Researcher: How does a nanobody grip a surface where acidic side chains surround a small hydrophobic patch and an arginine? That is the problem posed by this site on an archaeal plasmid stabilization protein.

The target is: MSYEVLIAAEINEFLQNRSGKTRGIIKENLKKLEENPYPGGGPGDRERLPLKGEKRFRMHIGGTWTAFYSILEDEREIRISEILPIGEAHKKYGY

The starting nanobody is: DVQLQASGGGSVQAGGSLRLSCVASQNLANINVVGWYRQVPGSQRERVALINGGKIRYAGSVEGRFTISRDNAKNSIYLQMNNLKPEDSAVYYCRALYRPFYWGQGTQVTVSS

Backbone model:
């Protein structure tokens, strides 16, 4: 059963400020979360963050971007909370 | 975050109609995701209707009976509920996704057989 990937207005504003090519690449990769938002079994691009009590995750998008998201299993929703350049994500979250 | 107030609930007999309204405290024009959810006490919250960008999705149990719409000029989200059934009884909540998530207070819908 698939998930609905939800992009908050704040994140959509970020995407609209990117080139059409970059926006397309990011959206294409986020669509992968519809089928399986959990880490494991694949290329290792998804990882659960070490935050107790929350299902918070990150997904690497090529060598350039990191998307942060939450899984709301009851609603079958994936909420994208943040998209950062990979170096900025590393500085902010230490991964 | 966007504050939302749902209204328009009430009691109706099976087969009846209700229209729920949800008014936002902030401009909805840049918000791509709006939806209606419902919850019966003791159960999981169920997504009933969703506008996600250009897509509209309904729960299978309400497809063909419920219609979600939005009016950005009025900062409002609506749920038209037709041919209501007792299993539609629940507290209904609206959502507009500006940042990770805020639940406003819901409105009760009670459908009698």
């Amino acid at each position: 059963m698939s998930y609905e990937v939800l992009i908050a207005a704040e994140i959509n504003e970020f995407l609209q400020n990117r080139s059409g090519k970059t926006r397309g690449i990011i959206k294409e990769n986020l669509k992968k979360l519809e089928e399986n938002p959990y880490p494991g079994g694949g290329p290792g691009d998804r990882e659960r963050l070490p935050l107790k009590g929350e299902k918070r995750f990150r997904m690497h998008i090529g060598g350039t971007w990191t998307a942060f998201y939450s899984i709301l299993e009851d609603e079958r929703e994936i909420r994208i909370s943040e998209i950062l350049p990979i170096g900025e994500a590393h500085k902010k979250y230490g991964y | 975050d966007v504050q939302l107030q749902a209204s328009g609930g009430g009691s109706v007999q099976a087969g009846g109609s209700l229209r729920l309204s949800c008014v936002a405290s902030q401009n909805l024009a840049n918000i791509n995701v709006v939806g209606w959810y419902r919850q019966v006490p003791g159960s999981q919250r169920e997504r009933v209707a969703l506008i996600n960008g250009g897509k509209i999705r309904y729960a299978g149990s309400v497809e063909g009976r419920f219609t979600i719409s939005r009016d950005n000029a009025k900062n409002s989200i609506y749920l038209q509920m037709n041919n209501l059934k007792p299993e539609d009884s629940a507290v209904y909540y609206c959502r507009a996704l500006y940042r990770p998530f805020y639940w406003g207070q819901g409105t009760q819908v009670t459908v009698s057989s």

Modeller: It has to match the charges while covering the patch. The target's strands present E4, L6, E77 and R79, with A9 and E10 on an adjoining helix. The binder starts with V33 and L97 against L6, while its R47, R57 and R99 pair with E77, E4 and E10, respectively. Numbering runs sequentially along each chain, without an antibody scheme. All structures and binding effects here are predictions, not measurements.

Researcher: Each step is compared with the incumbent, the best design so far. What does I31V in CDR1 do?

Modeller: The predicted effect is neutral, and the starting design stays. Valine rests against target A9 as isoleucine does, suggesting that the extra carbon matters little. In CDR3, binder R99 trades its salt bridge to E10 for backbone-mediated hydrogen bonds, while Y98 loses its bond to E10 and P100 leaves target S81.

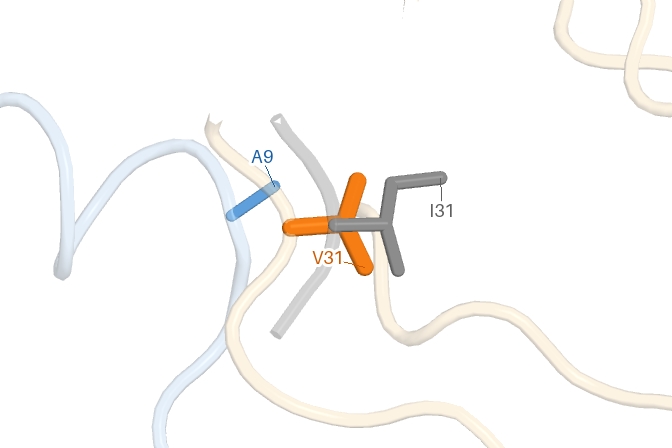
I31V beside target A9, with the old side chain in gray, the new one in orange and target residues in blue. These views use one predicted model apiece and draw its polar contacts as dashes; the text counts only contacts that most of the models share.

Researcher: What about N30D/N32D/L97K, spanning CDR1 and CDR3?

Modeller: It is expected to hurt badly, and no reliable pose emerges. The two asparagines only graze the target's helix, whereas L97 lies against target L6 and A8. Placing a charge on that patch could be costly, as could adding acids near an acidic surface, but this step cannot separate them.

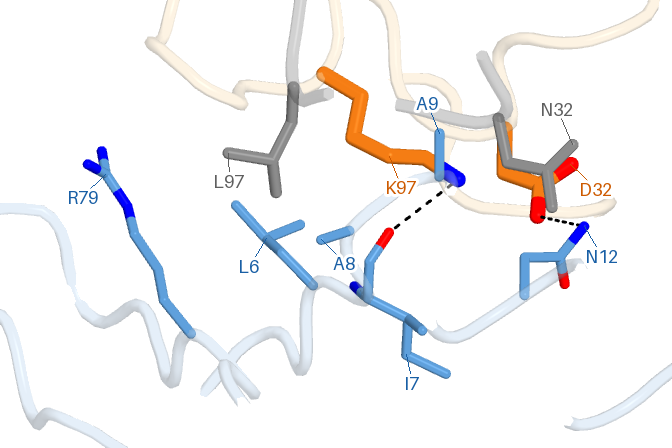
L97K and N32D, with target L6, A8, A9, N12 and R79.

Researcher: And I31W/N52I/L97M, one mutation in each CDR?

Modeller: The modelled interaction gets much weaker, leaving the new contacts uncertain. Binder N52 hydrogen-bonds to target E4 and the V5 backbone, which an isoleucine side chain cannot do. Tryptophan also adds bulk by target A9, and methionine changes the shape that meets L6. Any of these might contribute.

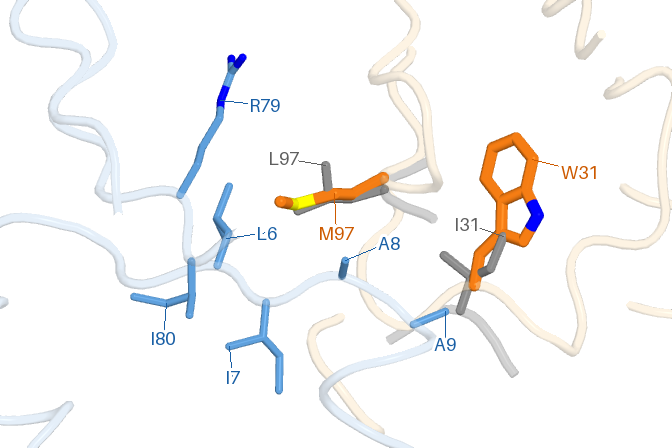
L97M and I31W, with target L6 through A9, R79 and I80.

Researcher: How does V33A/L97P/R99S fare?

Modeller: It is predicted to destabilize the complex greatly, and the binder cannot be placed with confidence. Alanine shortens a side chain that meets target L6, and serine removes the charge paired with E10. Proline lacks a backbone NH and constrains CDR3 where L97 bonds to the A9 backbone. The damage may be shared.

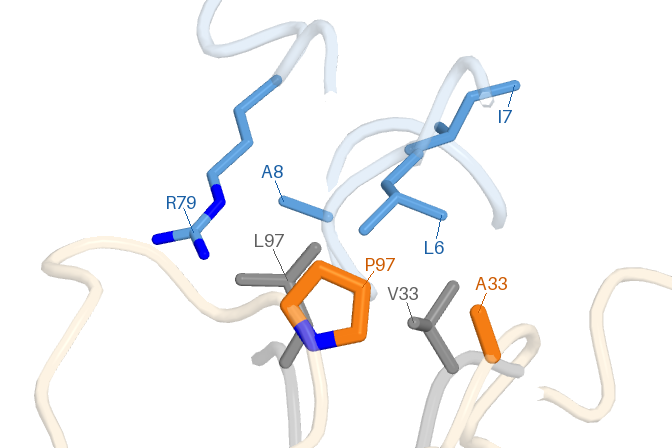
L97P and V33A, with target L6, I7, A8 and R79.

Researcher: Suppose the combination is V33A/R95K/Y98L.

Modeller: The predicted effect is negative. In CDR3, K95 gains a salt bridge to target E77 but, like the arginine, sits near the positive R79. Meanwhile A33 scarcely reaches target L6, and L98 loses the tyrosine's backbone bond to E10 and most of its contact with A9. The lost contacts seem to outweigh the new charge pair.

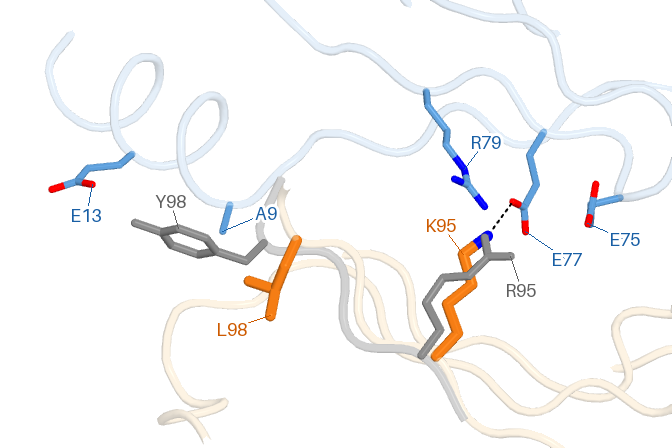
Y98L and R95K, with target A9, E13, E75, E77 and R79.

Researcher: What does V33T do by itself?

Modeller: This CDR1 mutation is expected to hurt. Threonine has nearly valine's shape but replaces a methyl with a hydroxyl. There is no dependable pose, though a polar group is plausibly a poor partner for the hydrocarbon of target L6.

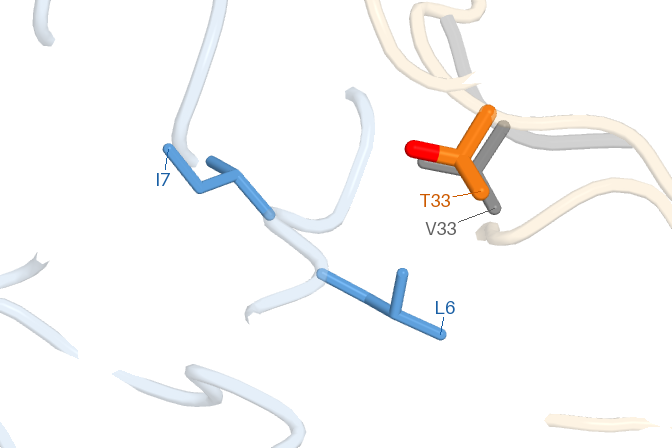
V33T, with target L6 and I7.

Researcher: And an aromatic residue there, V33Y?

Modeller: The modelled interaction becomes far weaker. Tyrosine's placement is unresolved, but its ring may be too large for the space valine fills against target L6. Together with the alanine and threonine variants, this suggests that both size and hydrophobicity matter here.

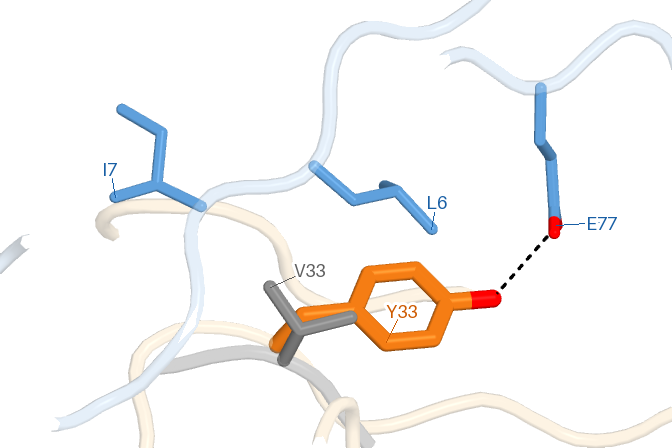
V33Y, with target L6, I7 and E77.

Researcher: What happens with N52H in CDR2?

Modeller: Its predicted effect is strongly negative, with no clear binding arrangement. Asparagine's compact amide reaches both target E4 and the backbone of V5. Histidine can form hydrogen bonds too, but with these neighbours its ring may be unable to replace those two.

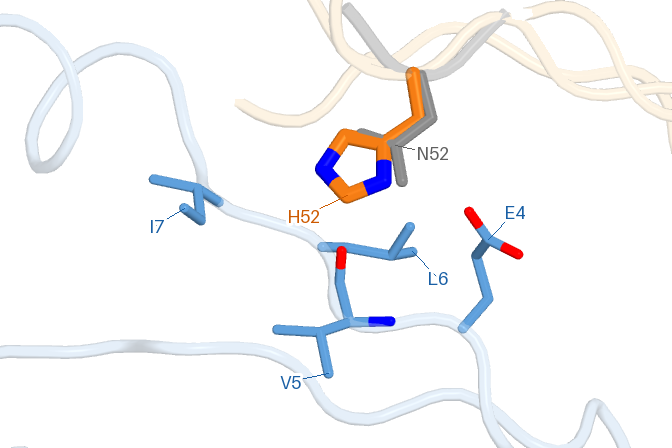
N52H laid onto the earlier design's pose, with target E4, V5, L6 and I7.

Researcher: How about N32L/L50I/F101L?

Modeller: That is expected to hurt a great deal. In the incumbent, L50 of CDR2 leans on target E4, while N32 and F101 only brush N12 and R79. Isoleucine branches closer to the backbone and might disturb the fit at E4, but without a trustworthy pose or separate mutations, the cause stays open.

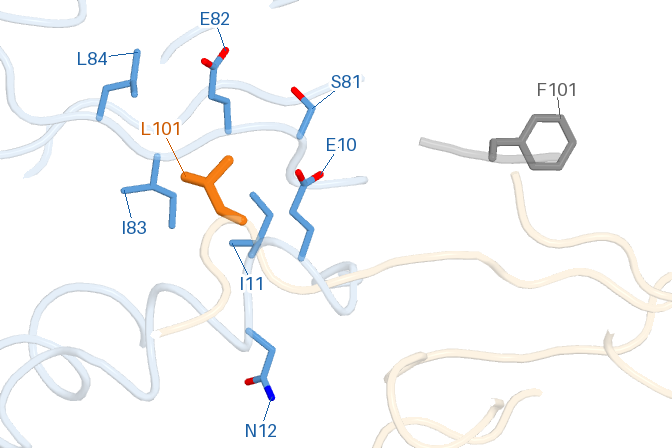
F101L laid onto the earlier design's pose, with target E10 through N12 and S81 through L84.

Researcher: What comes of Y98F in CDR3?

Modeller: It is predicted to destabilize the complex. Y98 lies against target A9 and makes a backbone bond to E10, and phenylalanine could in principle do both. The variant has no settled pose, and those contacts do not explain why losing the hydroxyl matters.

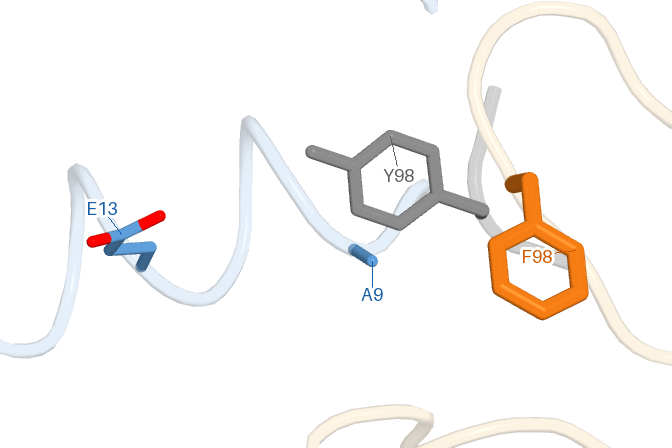
Y98F, with target A9 and E13.

Researcher: And N32D on its own?

Modeller: The modelled interaction gets weaker, and its geometry is uncertain. N32 makes only glancing contact with target N12, so there is little to lose directly. Aspartate is about the same size, which points to its charge, perhaps repelled by the target's acidic helix.

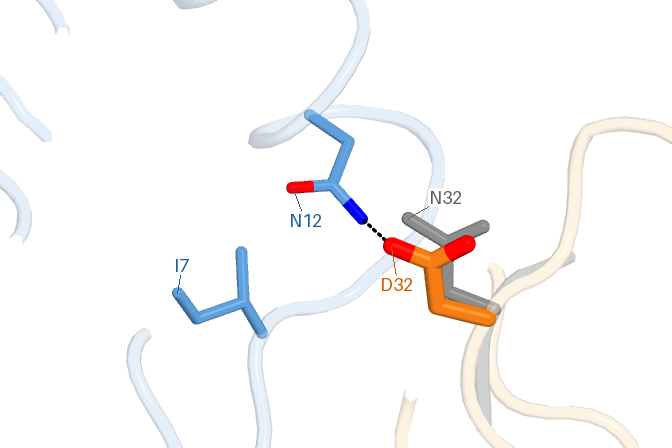
N32D, with target I7 and N12.

Researcher: What is the prediction for N32T/R95Y/F101W?

Modeller: A large destabilization of the complex, with no convincing pose. R95Y removes a positive charge near target R79, but any relief is insufficient in this combination. Two bulky rings in that part of CDR3 might crowd each other or the target, though the threonine could also contribute.

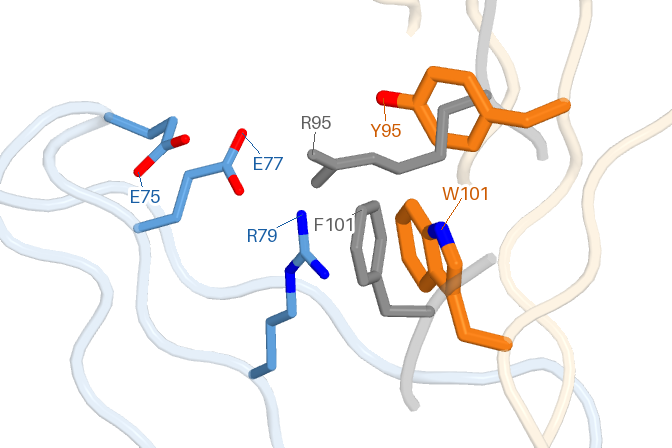
F101W and R95Y, with target E75, E77 and R79.

Researcher: How does L50V in CDR2 compare?

Modeller: It is expected to hurt severely, so the starting design is still the incumbent. Leucine rests against target E4, whose side chain offers a hydrocarbon stem as well as a charge. The new contacts are unknown, but the shorter, beta-branched valine may fail to reproduce that fit.

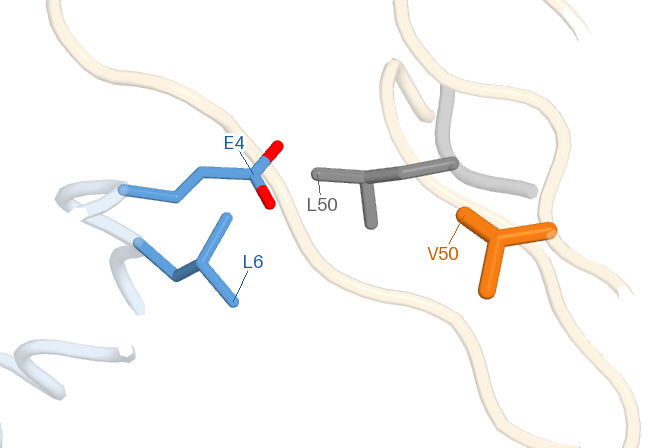
L50V, with target E4 and L6.

Researcher: What about P100E in CDR3?

Modeller: The modelled interaction gets much stronger, and this becomes the incumbent. Where proline rests on target S81, glutamate forms a salt bridge with R79. Binder F101 also settles against target L6 and L72, while L97 and Y98 give up their backbone bonds to A9 and E10, and Y98 eases off A9. The gain probably reflects the charge pair, a loop freed from proline's constraint, or both.

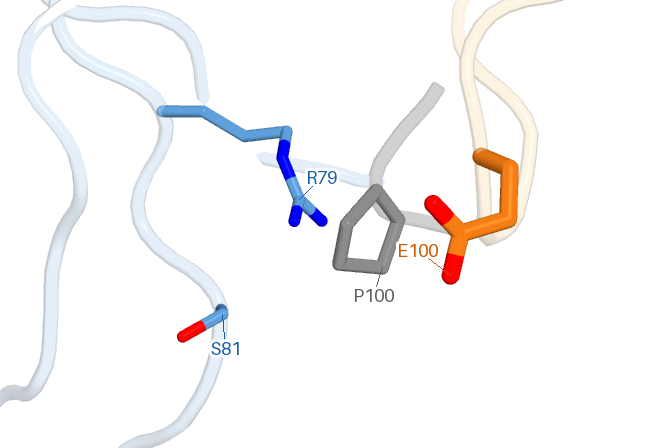
P100E, with target R79 and S81.

Researcher: With E100 carried forward, what does A29S/N32Q/Y98K do?

Modeller: The predicted effect is positive, and all three mutations join the incumbent. Position 29 has no lasting target contact before or after, and Q32 lies against target N12, as N32 does once E100 is present. K98 makes a backbone-to-backbone bond with A9, which the tyrosine only skims, and binder R99 gains a backbone bond to target R79. A better-seated CDR3 may be responsible, but no single mutation can take the credit.

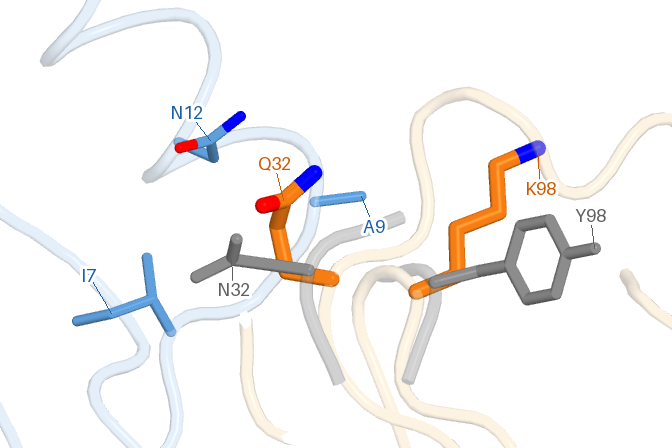
N32Q and Y98K, with target I7, A9 and N12.

Researcher: And Q32R/N52H/R99H on that design?

Modeller: The modelled interaction is essentially unchanged, so the incumbent stays. R32 bonds to the target's I7 backbone and lies along A8, A9 and N12. H52 keeps contact with L6 but exchanges the bonds to E4 and V5 for one to the I7 backbone. H99 loses the E10 salt bridge, K98 loses its bond to A9, and binder R47 replaces K55 as a partner of E4. Gains seem to balance losses, and the cost of histidine at 52 appears to depend on the surrounding sequence.

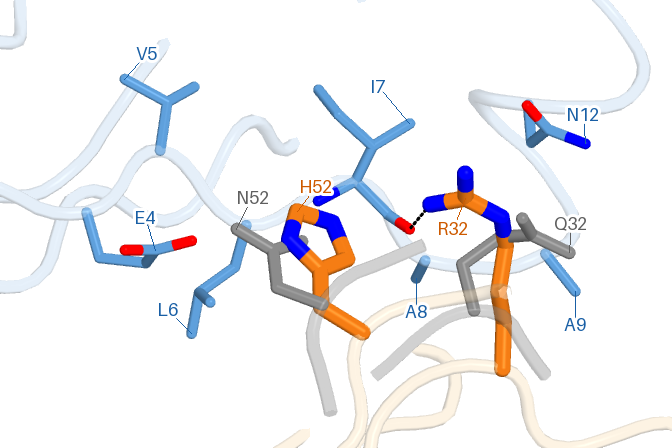
N52H and Q32R, with target E4 through A9 and N12.

Researcher: What does N52T do?

Modeller: It is predicted to destabilize the complex sharply and is not kept. The incumbent's N52 bonds to target E4 and the V5 backbone while touching L6. No pose is reliable for threonine, but its shorter, branched side chain probably cannot span the same partners.

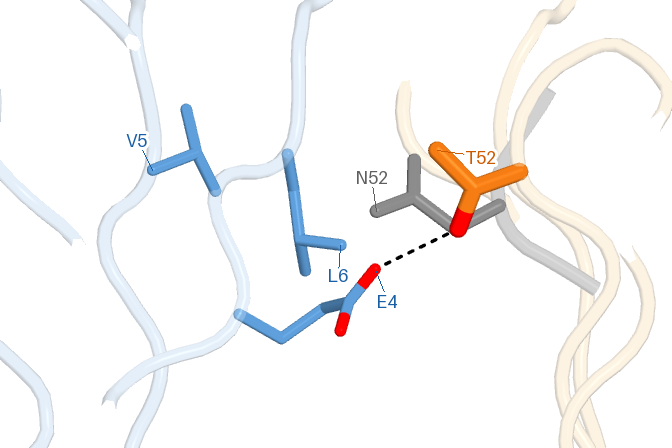
N52T, with target E4, V5 and L6.

Researcher: Which design comes out best overall?

Modeller: The one carrying A29S/N32Q/Y98K/P100E. Its predicted binding is far stronger than that of the start, and its interface is modelled with confidence.

Its sequence is: DVQLQASGGGSVQAGGSLRLSCVASQNLSNIQVVGWYRQVPGSQRERVALINGGKIRYAGSVEGRFTISRDNAKNSIYLQMNNLKPEDSAVYYCRALKREFYWGQGTQVTVSS

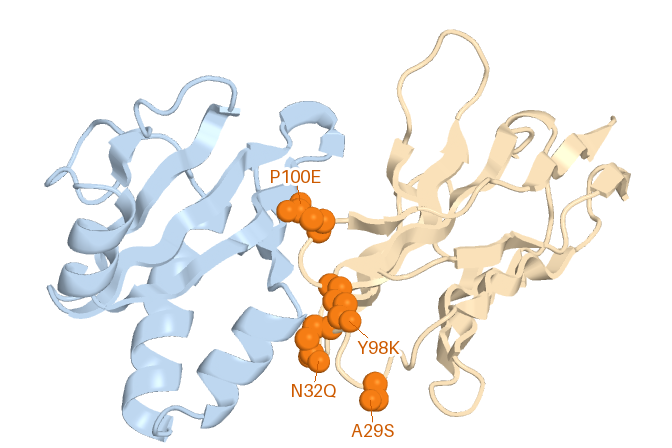
The whole final complex, with the target in pale blue, the binder in pale orange and side chains that differ from the start as orange spheres.

Researcher: So what does this target want from a binder?

Modeller: The predictions favor a hydrophobic centre ringed by matched charges. Binder V33, L97 and F101 cover target L6. Around them, K55 and R57 pair with target E4, R47 and R95 with E77, and R99 with E10, while framework Y37 adds a hydrogen bond to E77. An acid at binder position 100, facing target R79, gives the only improvement traced to a single mutation. In CDR2, leucine at 50 and asparagine at 52 suit the strand around E4.

There appears to be more freedom at 31, which accepts valine, and at 32 and 98, where glutamine and lysine fit as part of a combination. The predictions disfavor a polar or bulky residue at 33, aspartate at 32, valine at 50 and threonine at 52, as well as histidine at 52 or phenylalanine at 98 introduced alone into the starting design. Replacing L97 also looks risky, though that evidence comes only from combined mutations.